A lysine on one of the target's helices does double duty: aromatic rings from the starting antibody rest against it, while its charged tip pairs with an aspartate. The target is a bacterial HTH hxlR-type domain-containing protein, and the binder is an antibody Fv. All structures and binding effects here are computed and would need confirming in the lab.

Target: MKKTKDNLRSHCPVNYGLEAFGDRWALLILRDIVFRGKHSYGEFLRSEEGFSTNILASRLDHLVETGILRREEHETDGRKESYWLTEKGLDLIPVLFEMILWSAKYDSQSEAKRIMRLVELIRDDNRSISQKVMEQVKRGEAIVAEYLS

Starting antibody: VH: DVQLQESGPSLVKPSQTLSLTCSVTGDSITSRDWSWIRKFPGNRLEYMGYVSFNGKTVYNPSLKSRISITRDTSKNQYYLDLNSVTTEDTATYYCANLMGSYWGQGTLVTVSA VL: DIVLTQSPATLSVTPGNSVSLSCRASQSVSFFLHWYQQKSHESPRLLIKFADIRASGIPSRFSGSGSGTDFTLSINSVETEDFGMYFCQQSLVKNPTFGGGTKLEIK

Predicted starting complex, target first:
């Protein structure tokens, strides 16, 4: 039996999302692409939440298999492979932004204060600002904190 | 259907405090950030400040010593107080959400002896 | 403070013709620039958000362009209801500022 086909516990929309990005690590990879401009295995490994090599490799493979990321191969060094958001992956940016709003509301110690202008603009109109961010990320750019101070 | 309505005096004497109320219907004031904006004679707009969904305020630095924006979540209202007014504070005052997709009708306040 | 300079101050146009209004920022505001319309005795109305996104209900004859410091509002085939004031506003920083406005009037 091939494990690369759709082998979901169910097709409930909530479960589809859980199986794609509902672990503790997948959305941090997306965060690092969108906010920090990271694209390589080595860059992701240095995240402050502390990936193990096994977890990171597994999550990157999963995100590629589900079509959220695409992998660009380096001809001579596989450790220099780069990972980029697909159209399916870009569509998660508004979802990530809604998670930021929820977290900023309930965590009194939130680091969201470091990006408060972005949080304010997301609250006002997530659809519009996420569209602009998706355009930036599609061009290979990241949102840099100094735009938002 | 979000709606905003300004209320308060249309005439204020110099040195007094200008006080306005914005009544919000169709949404909770704890779900958005809310602002005060004024338009001077001669068509110049000035962003005065805003109160965020959690009650924190941001003020235009030029007004910081004189402005206060507060709210009452039980009445779904927020307020503008501008102290020590002069004739240069004569303007039409608007309440709006942060990005101005919803505006009140505006209220003309004249500062005159 | 980020200064927004709008030009021209007044623009006279015959209905049916097209116009472009300019807004220049004293420093880059990236895409954080918005356009408002205000007709006589009305509240401001949001037209364009984030440089080029039409707000809900805004006719397709309105379009925005630009990034950084130079921004343009275009109105194709001006209609009689379009006359009034047009303002740009930046939202990059917590102290938003408005441009001085452009008056669009009938020729």
């Amino acid at each position: 039996m091939k494990k690369t086909k759709d082998n979901l516990r169910s097709h409930c929309p909530v479960n589809y999302g859980l199986e794609a990005f509902g672990d503790r690590w997948a959305l941090l990879i997306l965060r690092d692409i969108v906010f920090r401009g990271k694209h390589s295995y080595g860059e992701f490994l240095r995240s402050e939440e502390g990936f193990s090599t096994n977890i990171l490799a597994s999550r990157l493979d999963h995100l590629v298999e589900t079509g959220i990321l695409r992998r660009e191969e380096h001809e001579t060094d596989g450790r220099k492979e780069s990972y980029w958001l697909t159209e399916k992956g870009l569509d998660l940016i508004p979802v990530l932004f809604e998670m930021i709003l929820w977290s900023a509301k309930y965590d009194s110690q939130s680091e969201a204060k470091r990006i408060m202008r972005l949080v304010e603009l997301i609250r006002d109109d997530n659809r519009s600002i996420s569209q602009k961010v998706m355009e930036q990320v599609k061009r290979g750019e990241a949102i840099v904190a100094e735009y938002l101070s | 259907d979000v709606q905003l309505q300004e209320s308060g005096p249309s005439l204020v004497k110099p040195s007094q405090t200008l006080s306005l109320t914005c009544s919000v219907t169709g949404d909770s004031i704890t779900s958005r950030d809310w602002s005060w904006i004024r338009k001077f004679p001669g068509n110049r707009l000035e962003y005065m400040g805003y109160v965020s969904f959690n009650g924190k305020t941001v003020y235009n630095p030029s007004l910081k010593s004189r402005i206060s924006i507060t709210r009452d979540t039980s009445k779904n209202q927020y307020y503008l107080d501008l102290n020590s007014v002069t004739t240069e504070d004569t303007a039409t005052y608007y309440c709006a959400n942060l990005m101005g997709s919803y505006w009140g009708q505006g209220t003309l306040v004249t500062v005159s002896a | 403070d980020i200064v927004l300079t709008q030009s021209p101050a007044t623009l006279s146009v015959t209905p049916g013709n097209s116009v472009s209004l300019s807004c220049r920022a004293s420093q880059s505001v990236s895409f954080f620039l918005h356009w408002y319309q205000q007709k006589s005795h009305e509240s401001p109305r949001l037209l364009i958000k984030f440089a080029d996104i039409r707000a809900s209900g805004i006719p397709s004859r309105f379009s925005g362009s630009g990034s950084g410091t130079d921004f343009t509002l275009s109105i194709n085939s001006v209609e009689t209801e379009d006359f009034g004031m047009y303002f740009c506003q930046q939202s990059l920083v917590k102290n938003p500022t408005f441009g001085g406005g452009t008056k669009l009037e009938i020729k």

That lysine is K132. Antibody residues are marked heavy or light and numbered sequentially along each chain; unmarked residues belong to the target. Each variant is built on, and compared with, the best design so far, called the reference.

What happens with heavy L98→I in CDR-H3 and light D52→R in CDR-L2? The modelled interface deteriorates sharply, and no reliable binding arrangement emerges. Heavy L98 had rested against E120, and light D52 had formed the salt bridge to K132. Arginine beside lysine could turn attraction into repulsion, though either mutation may contribute.

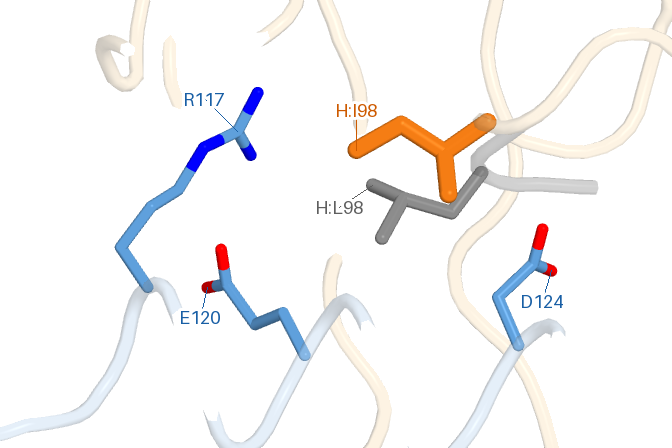
Heavy L98→I near R117, E120 and D124, with the old side chain gray, the new one orange and target residues blue. The close-ups each come from a single predicted structure, whose polar contacts are dashed; the text counts only contacts that most of the models share.

How does heavy F53→L in CDR-H2 fare alongside light F50→G in CDR-L2? The modelled interface deteriorates. Light F50 had covered L121, S128, I129 and K132, whereas glycine offers only a backbone hydrogen bond to K132. Heavy L53 just grazes R123, and the antibody shifts, taking heavy Y50 off E120.

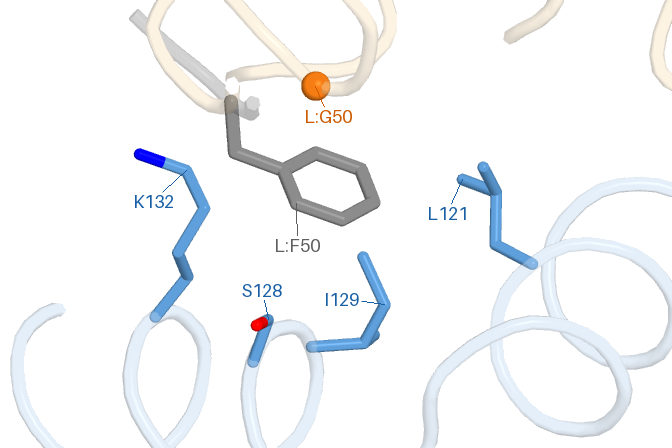
Light F50→G beside L121, S128, I129 and K132.

What about heavy Y50→F in CDR-H2 with light F50→W? Here the modelled interface deteriorates badly. Tryptophan reaches the same residues as the old ring, but heavy F50, lacking a hydroxyl, loses both the hydrogen bond and the packing with E120. That loss may matter, but a poorly fitting tryptophan could too.

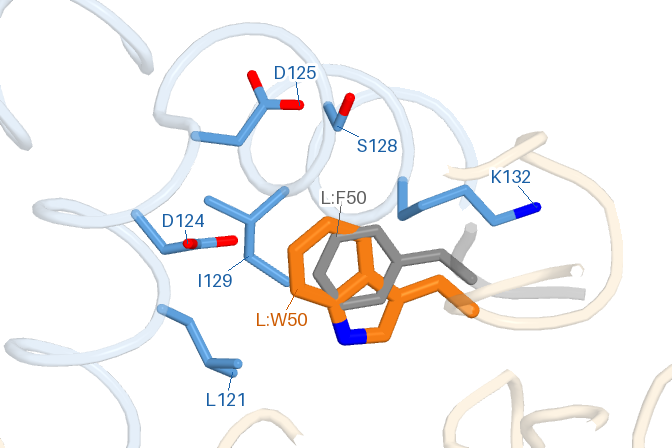
Light F50→W among L121, S128, I129 and K132.

And heavy F53→L with light F31→M in CDR-L1? The result is a large deterioration in the modelled interface. Leucine holds its contact with R123, while methionine keeps K132 but lets go of Q136. Both changes remove a flat ring, which may suit these long side chains better.

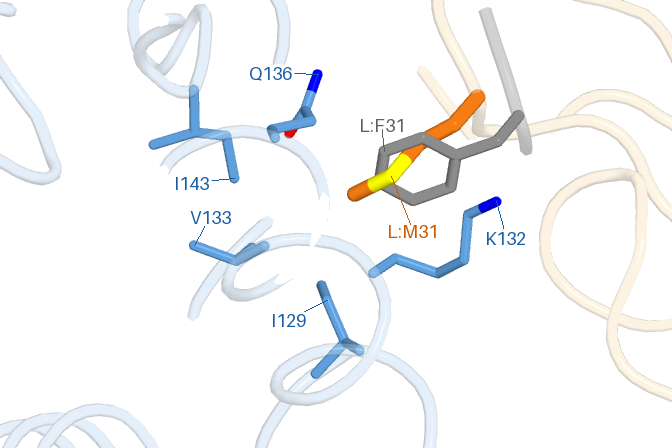
Light F31→M near K132 and Q136.

What comes of heavy F53→Q plus light L92→D in CDR-L3? The modelled interface deteriorates. Glutamine stays against R123 and adds a hydrogen bond to it, and aspartate touches Y147 as leucine did. The contacts don't explain the decline, though shielding a charge from water can be costly.

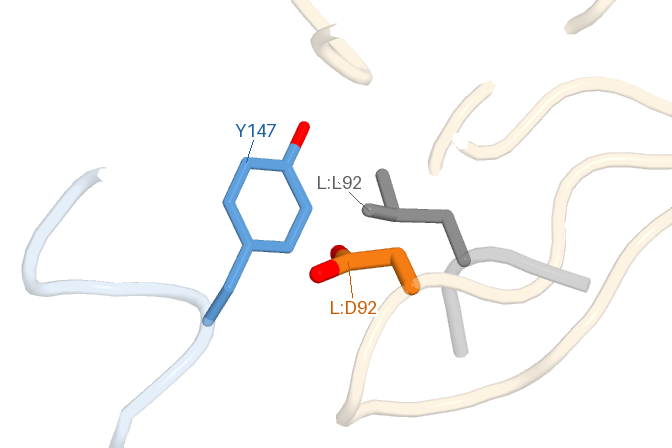
Light L92→D next to Y147.

How do heavy S31→D in CDR-H1 and light F31→R play out? The modelled interface deteriorates steeply, leaving the complex's arrangement uncertain. Heavy S31 had only brushed R123, but light F31 had lain against K132 and Q136. Replacing that ring with a positive charge near K132 is a plausible cause.

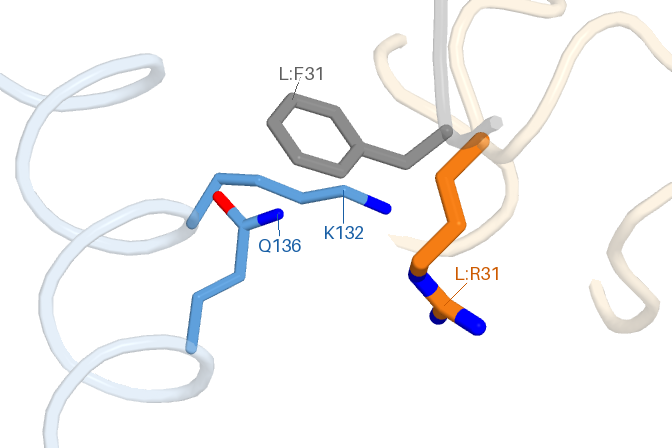
Light F31→R beside K132 and Q136.

What do heavy M99→L in CDR-H3 and light V93→L in CDR-L3 bring? The modelled interface improves, and this variant becomes the reference. Heavy L99 keeps methionine's contact with D124 but drops L121. Light L93 retains the backbone hydrogen bond to R117, and neighbouring light K94 now reaches M116. These small changes leave the source of the gain unclear.

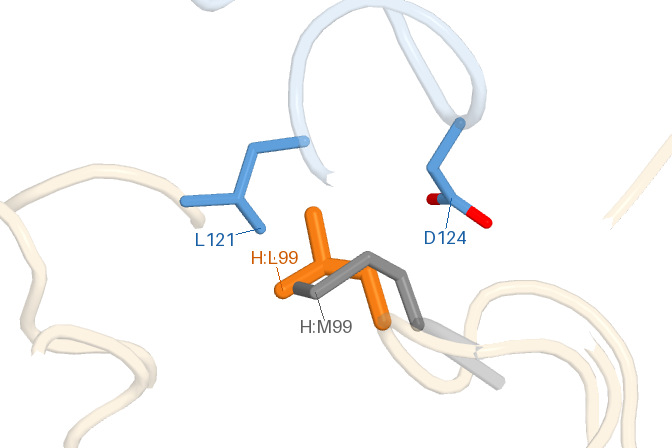
Heavy M99→L near L121 and D124.

What follows from heavy D33→G in CDR-H1 and heavy N54→Y in CDR-H2? The modelled interface improves, and both mutations carry forward. Position 33 trades a salt bridge with R123 for a backbone hydrogen bond to E120. Tyrosine reaches A104 and K105, where asparagine had no lasting contact. Heavy R32 gains a salt bridge to D124, and heavy S31 bonds to R123 through the backbone. Together these seem to outweigh the losses, which include heavy Y50's hydrogen bond to E120.

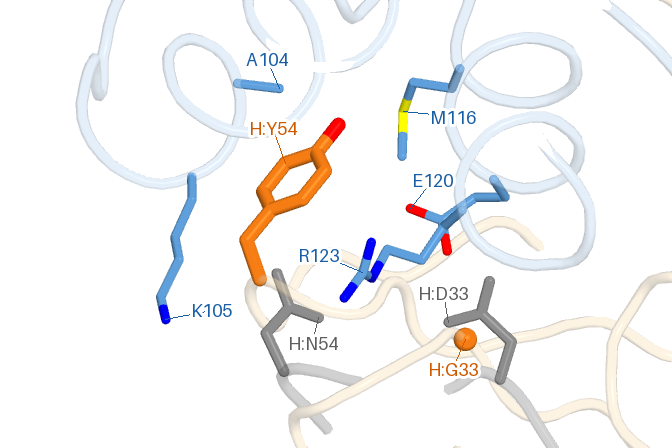
Heavy N54→Y and D33→G with A104, K105, E120 and R123.

Where do heavy G55→E in CDR-H2 and light S91→H in CDR-L3 lead? The modelled interface holds about level, so the reference stays. Like glycine, the glutamate has no persistent partner. Histidine settles against R117, which serine only skimmed, while CDR-H2 exchanges some contacts for others.

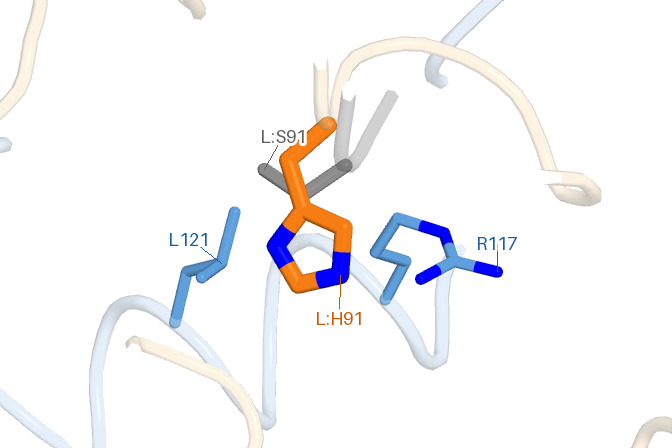
Light S91→H near R117 and L121.

What is the effect of heavy Y50→W with light S28→F in CDR-L1? The modelled interface is essentially unchanged, and neither is kept. Tryptophan extends tyrosine's contact with E120 to M116 and R117, while light position 28 remains clear of the target. Light L93 loses I115 and Y147, perhaps offsetting the gain.

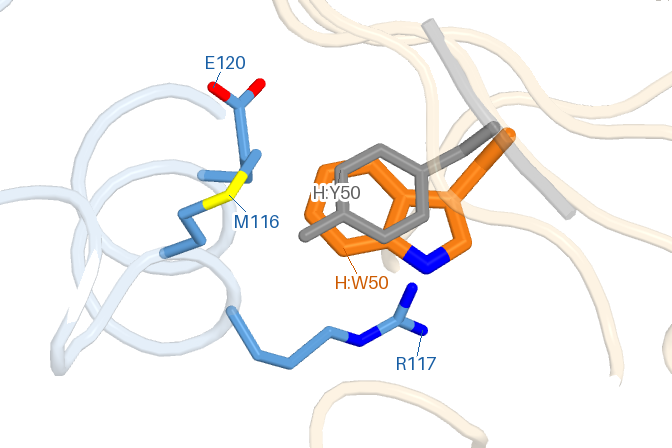
Heavy Y50→W beside M116, R117 and E120.

How about heavy R32→E in CDR-H1 and heavy Y54→L? A severe deterioration of the modelled interface follows. Leucine still meets A104 and K105 and adds M116. Glutamate, however, faces D124 with a like charge where arginine made a salt bridge, and heavy N97 and L98 lose their hydrogen bonds to D124. The charge reversal is the likelier cause.

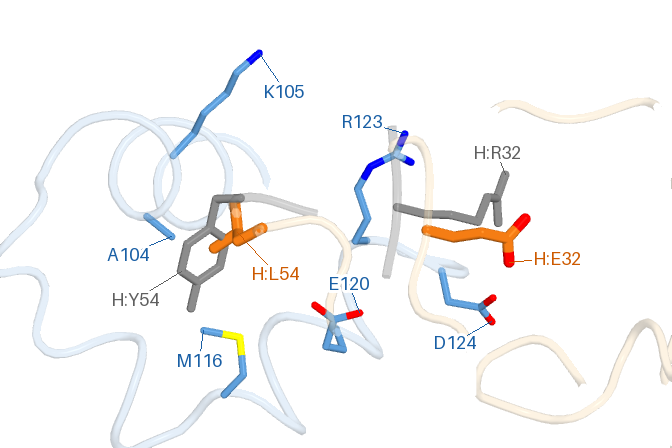
Heavy Y54→L and R32→E with A104, K105, M116 and D124.

What happens when CDR-L3 takes light L93→T and light P96→S? The modelled interface improves, making this the reference. Threonine gives up leucine's contacts with I115 and Y147, but touches E146 and makes a backbone hydrogen bond to R117. Serine has less contact with R117 than proline did, and light K94 gains a backbone bond to E146. Smaller side chains and a freer backbone may let the loop settle better.

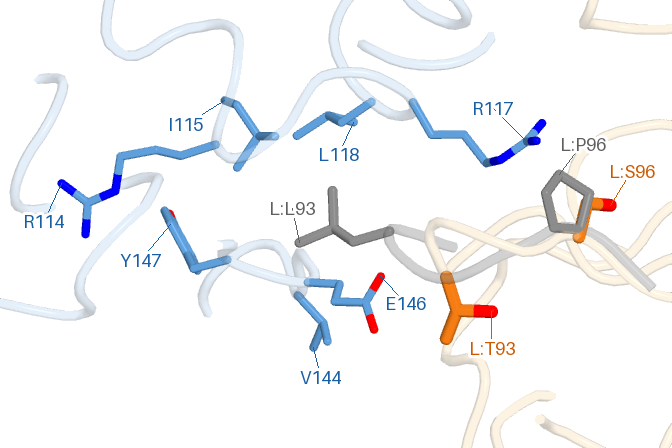
Light L93→T and P96→S near I115, R117, E146 and Y147.

What of heavy L98→V and light L92→F? The modelled interface stays much the same, and the reference stands. Valine preserves the contact with E120 and the backbone bond to D124. Phenylalanine keeps V144 and swaps A145 for Y147 and L148, while heavy F53 loses V119 and E120.

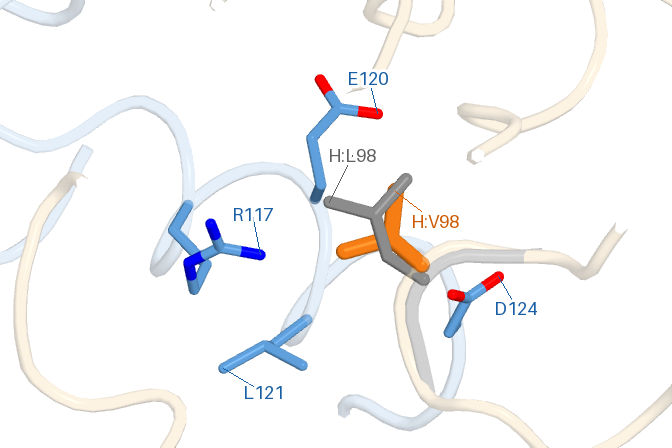
Heavy L98→V near E120 and D124.

How does light F31→R fare with its neighbour light F32→L? The modelled interface deteriorates drastically, with no dependable placement of the antibody. Light F31 had covered I129, K132, V133 and Q136, and light F32 had met L118, L121, I129 and I143. This largely hydrophobic patch probably favors rings over a charge and a smaller side chain.

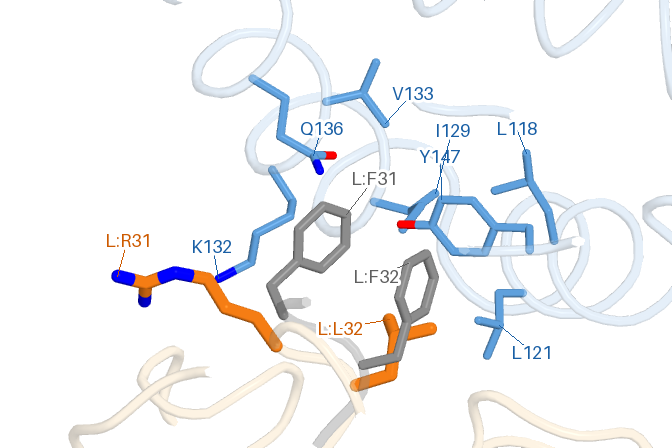
Light F32→L and F31→R among L118, L121, I129, K132, V133 and Q136.

The best design overall carries heavy D33→G, N54→Y and M99→L, with light V93→T (by way of leucine) and P96→S. Its modelled interface is much improved over the start and is predicted with confidence.

Final antibody: VH: DVQLQESGPSLVKPSQTLSLTCSVTGDSITSRGWSWIRKFPGNRLEYMGYVSFYGKTVYNPSLKSRISITRDTSKNQYYLDLNSVTTEDTATYYCANLLGSYWGQGTLVTVSA VL: DIVLTQSPATLSVTPGNSVSLSCRASQSVSFFLHWYQQKSHESPRLLIKFADIRASGIPSRFSGSGSGTDFTLSINSVETEDFGMYFCQQSLTKNSTFGGGTKLEIK

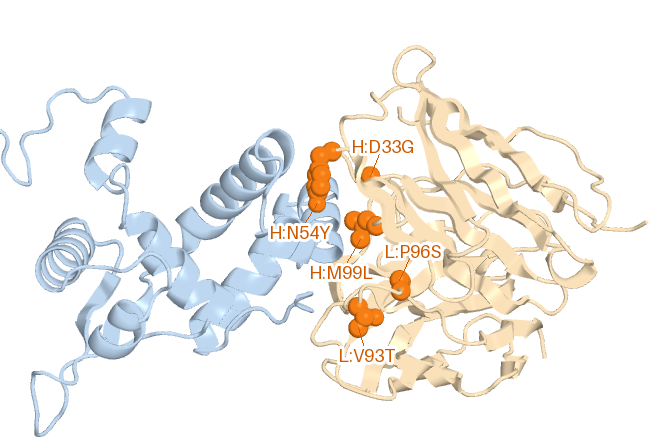
The final complex, with the target pale blue, the antibody pale orange and side chains that differ from the start as orange spheres.

So what does this target want? The predictions favor phenylalanines at light 31, 32 and 50, over the patch around L121, I129 and K132, and at heavy 53 against R123. Every variant replacing one of them did worse, though always with a second mutation present. They also favor complementary charges: heavy R32 with D124, light D52 with K132, and the untested light K49 with D125.

Around that core, the favored design has glycine at heavy 33, tyrosine reaching A104 from heavy 54, leucine at heavy 99, and small polar residues at light 93 and 96, with backbone hydrogen bonds securing R117, E120, D124 and E146. The predictions argue against placing acids beside D124 or arginines beside K132, and show no clear gain from extra bulk at heavy 50 or light 91 and 92.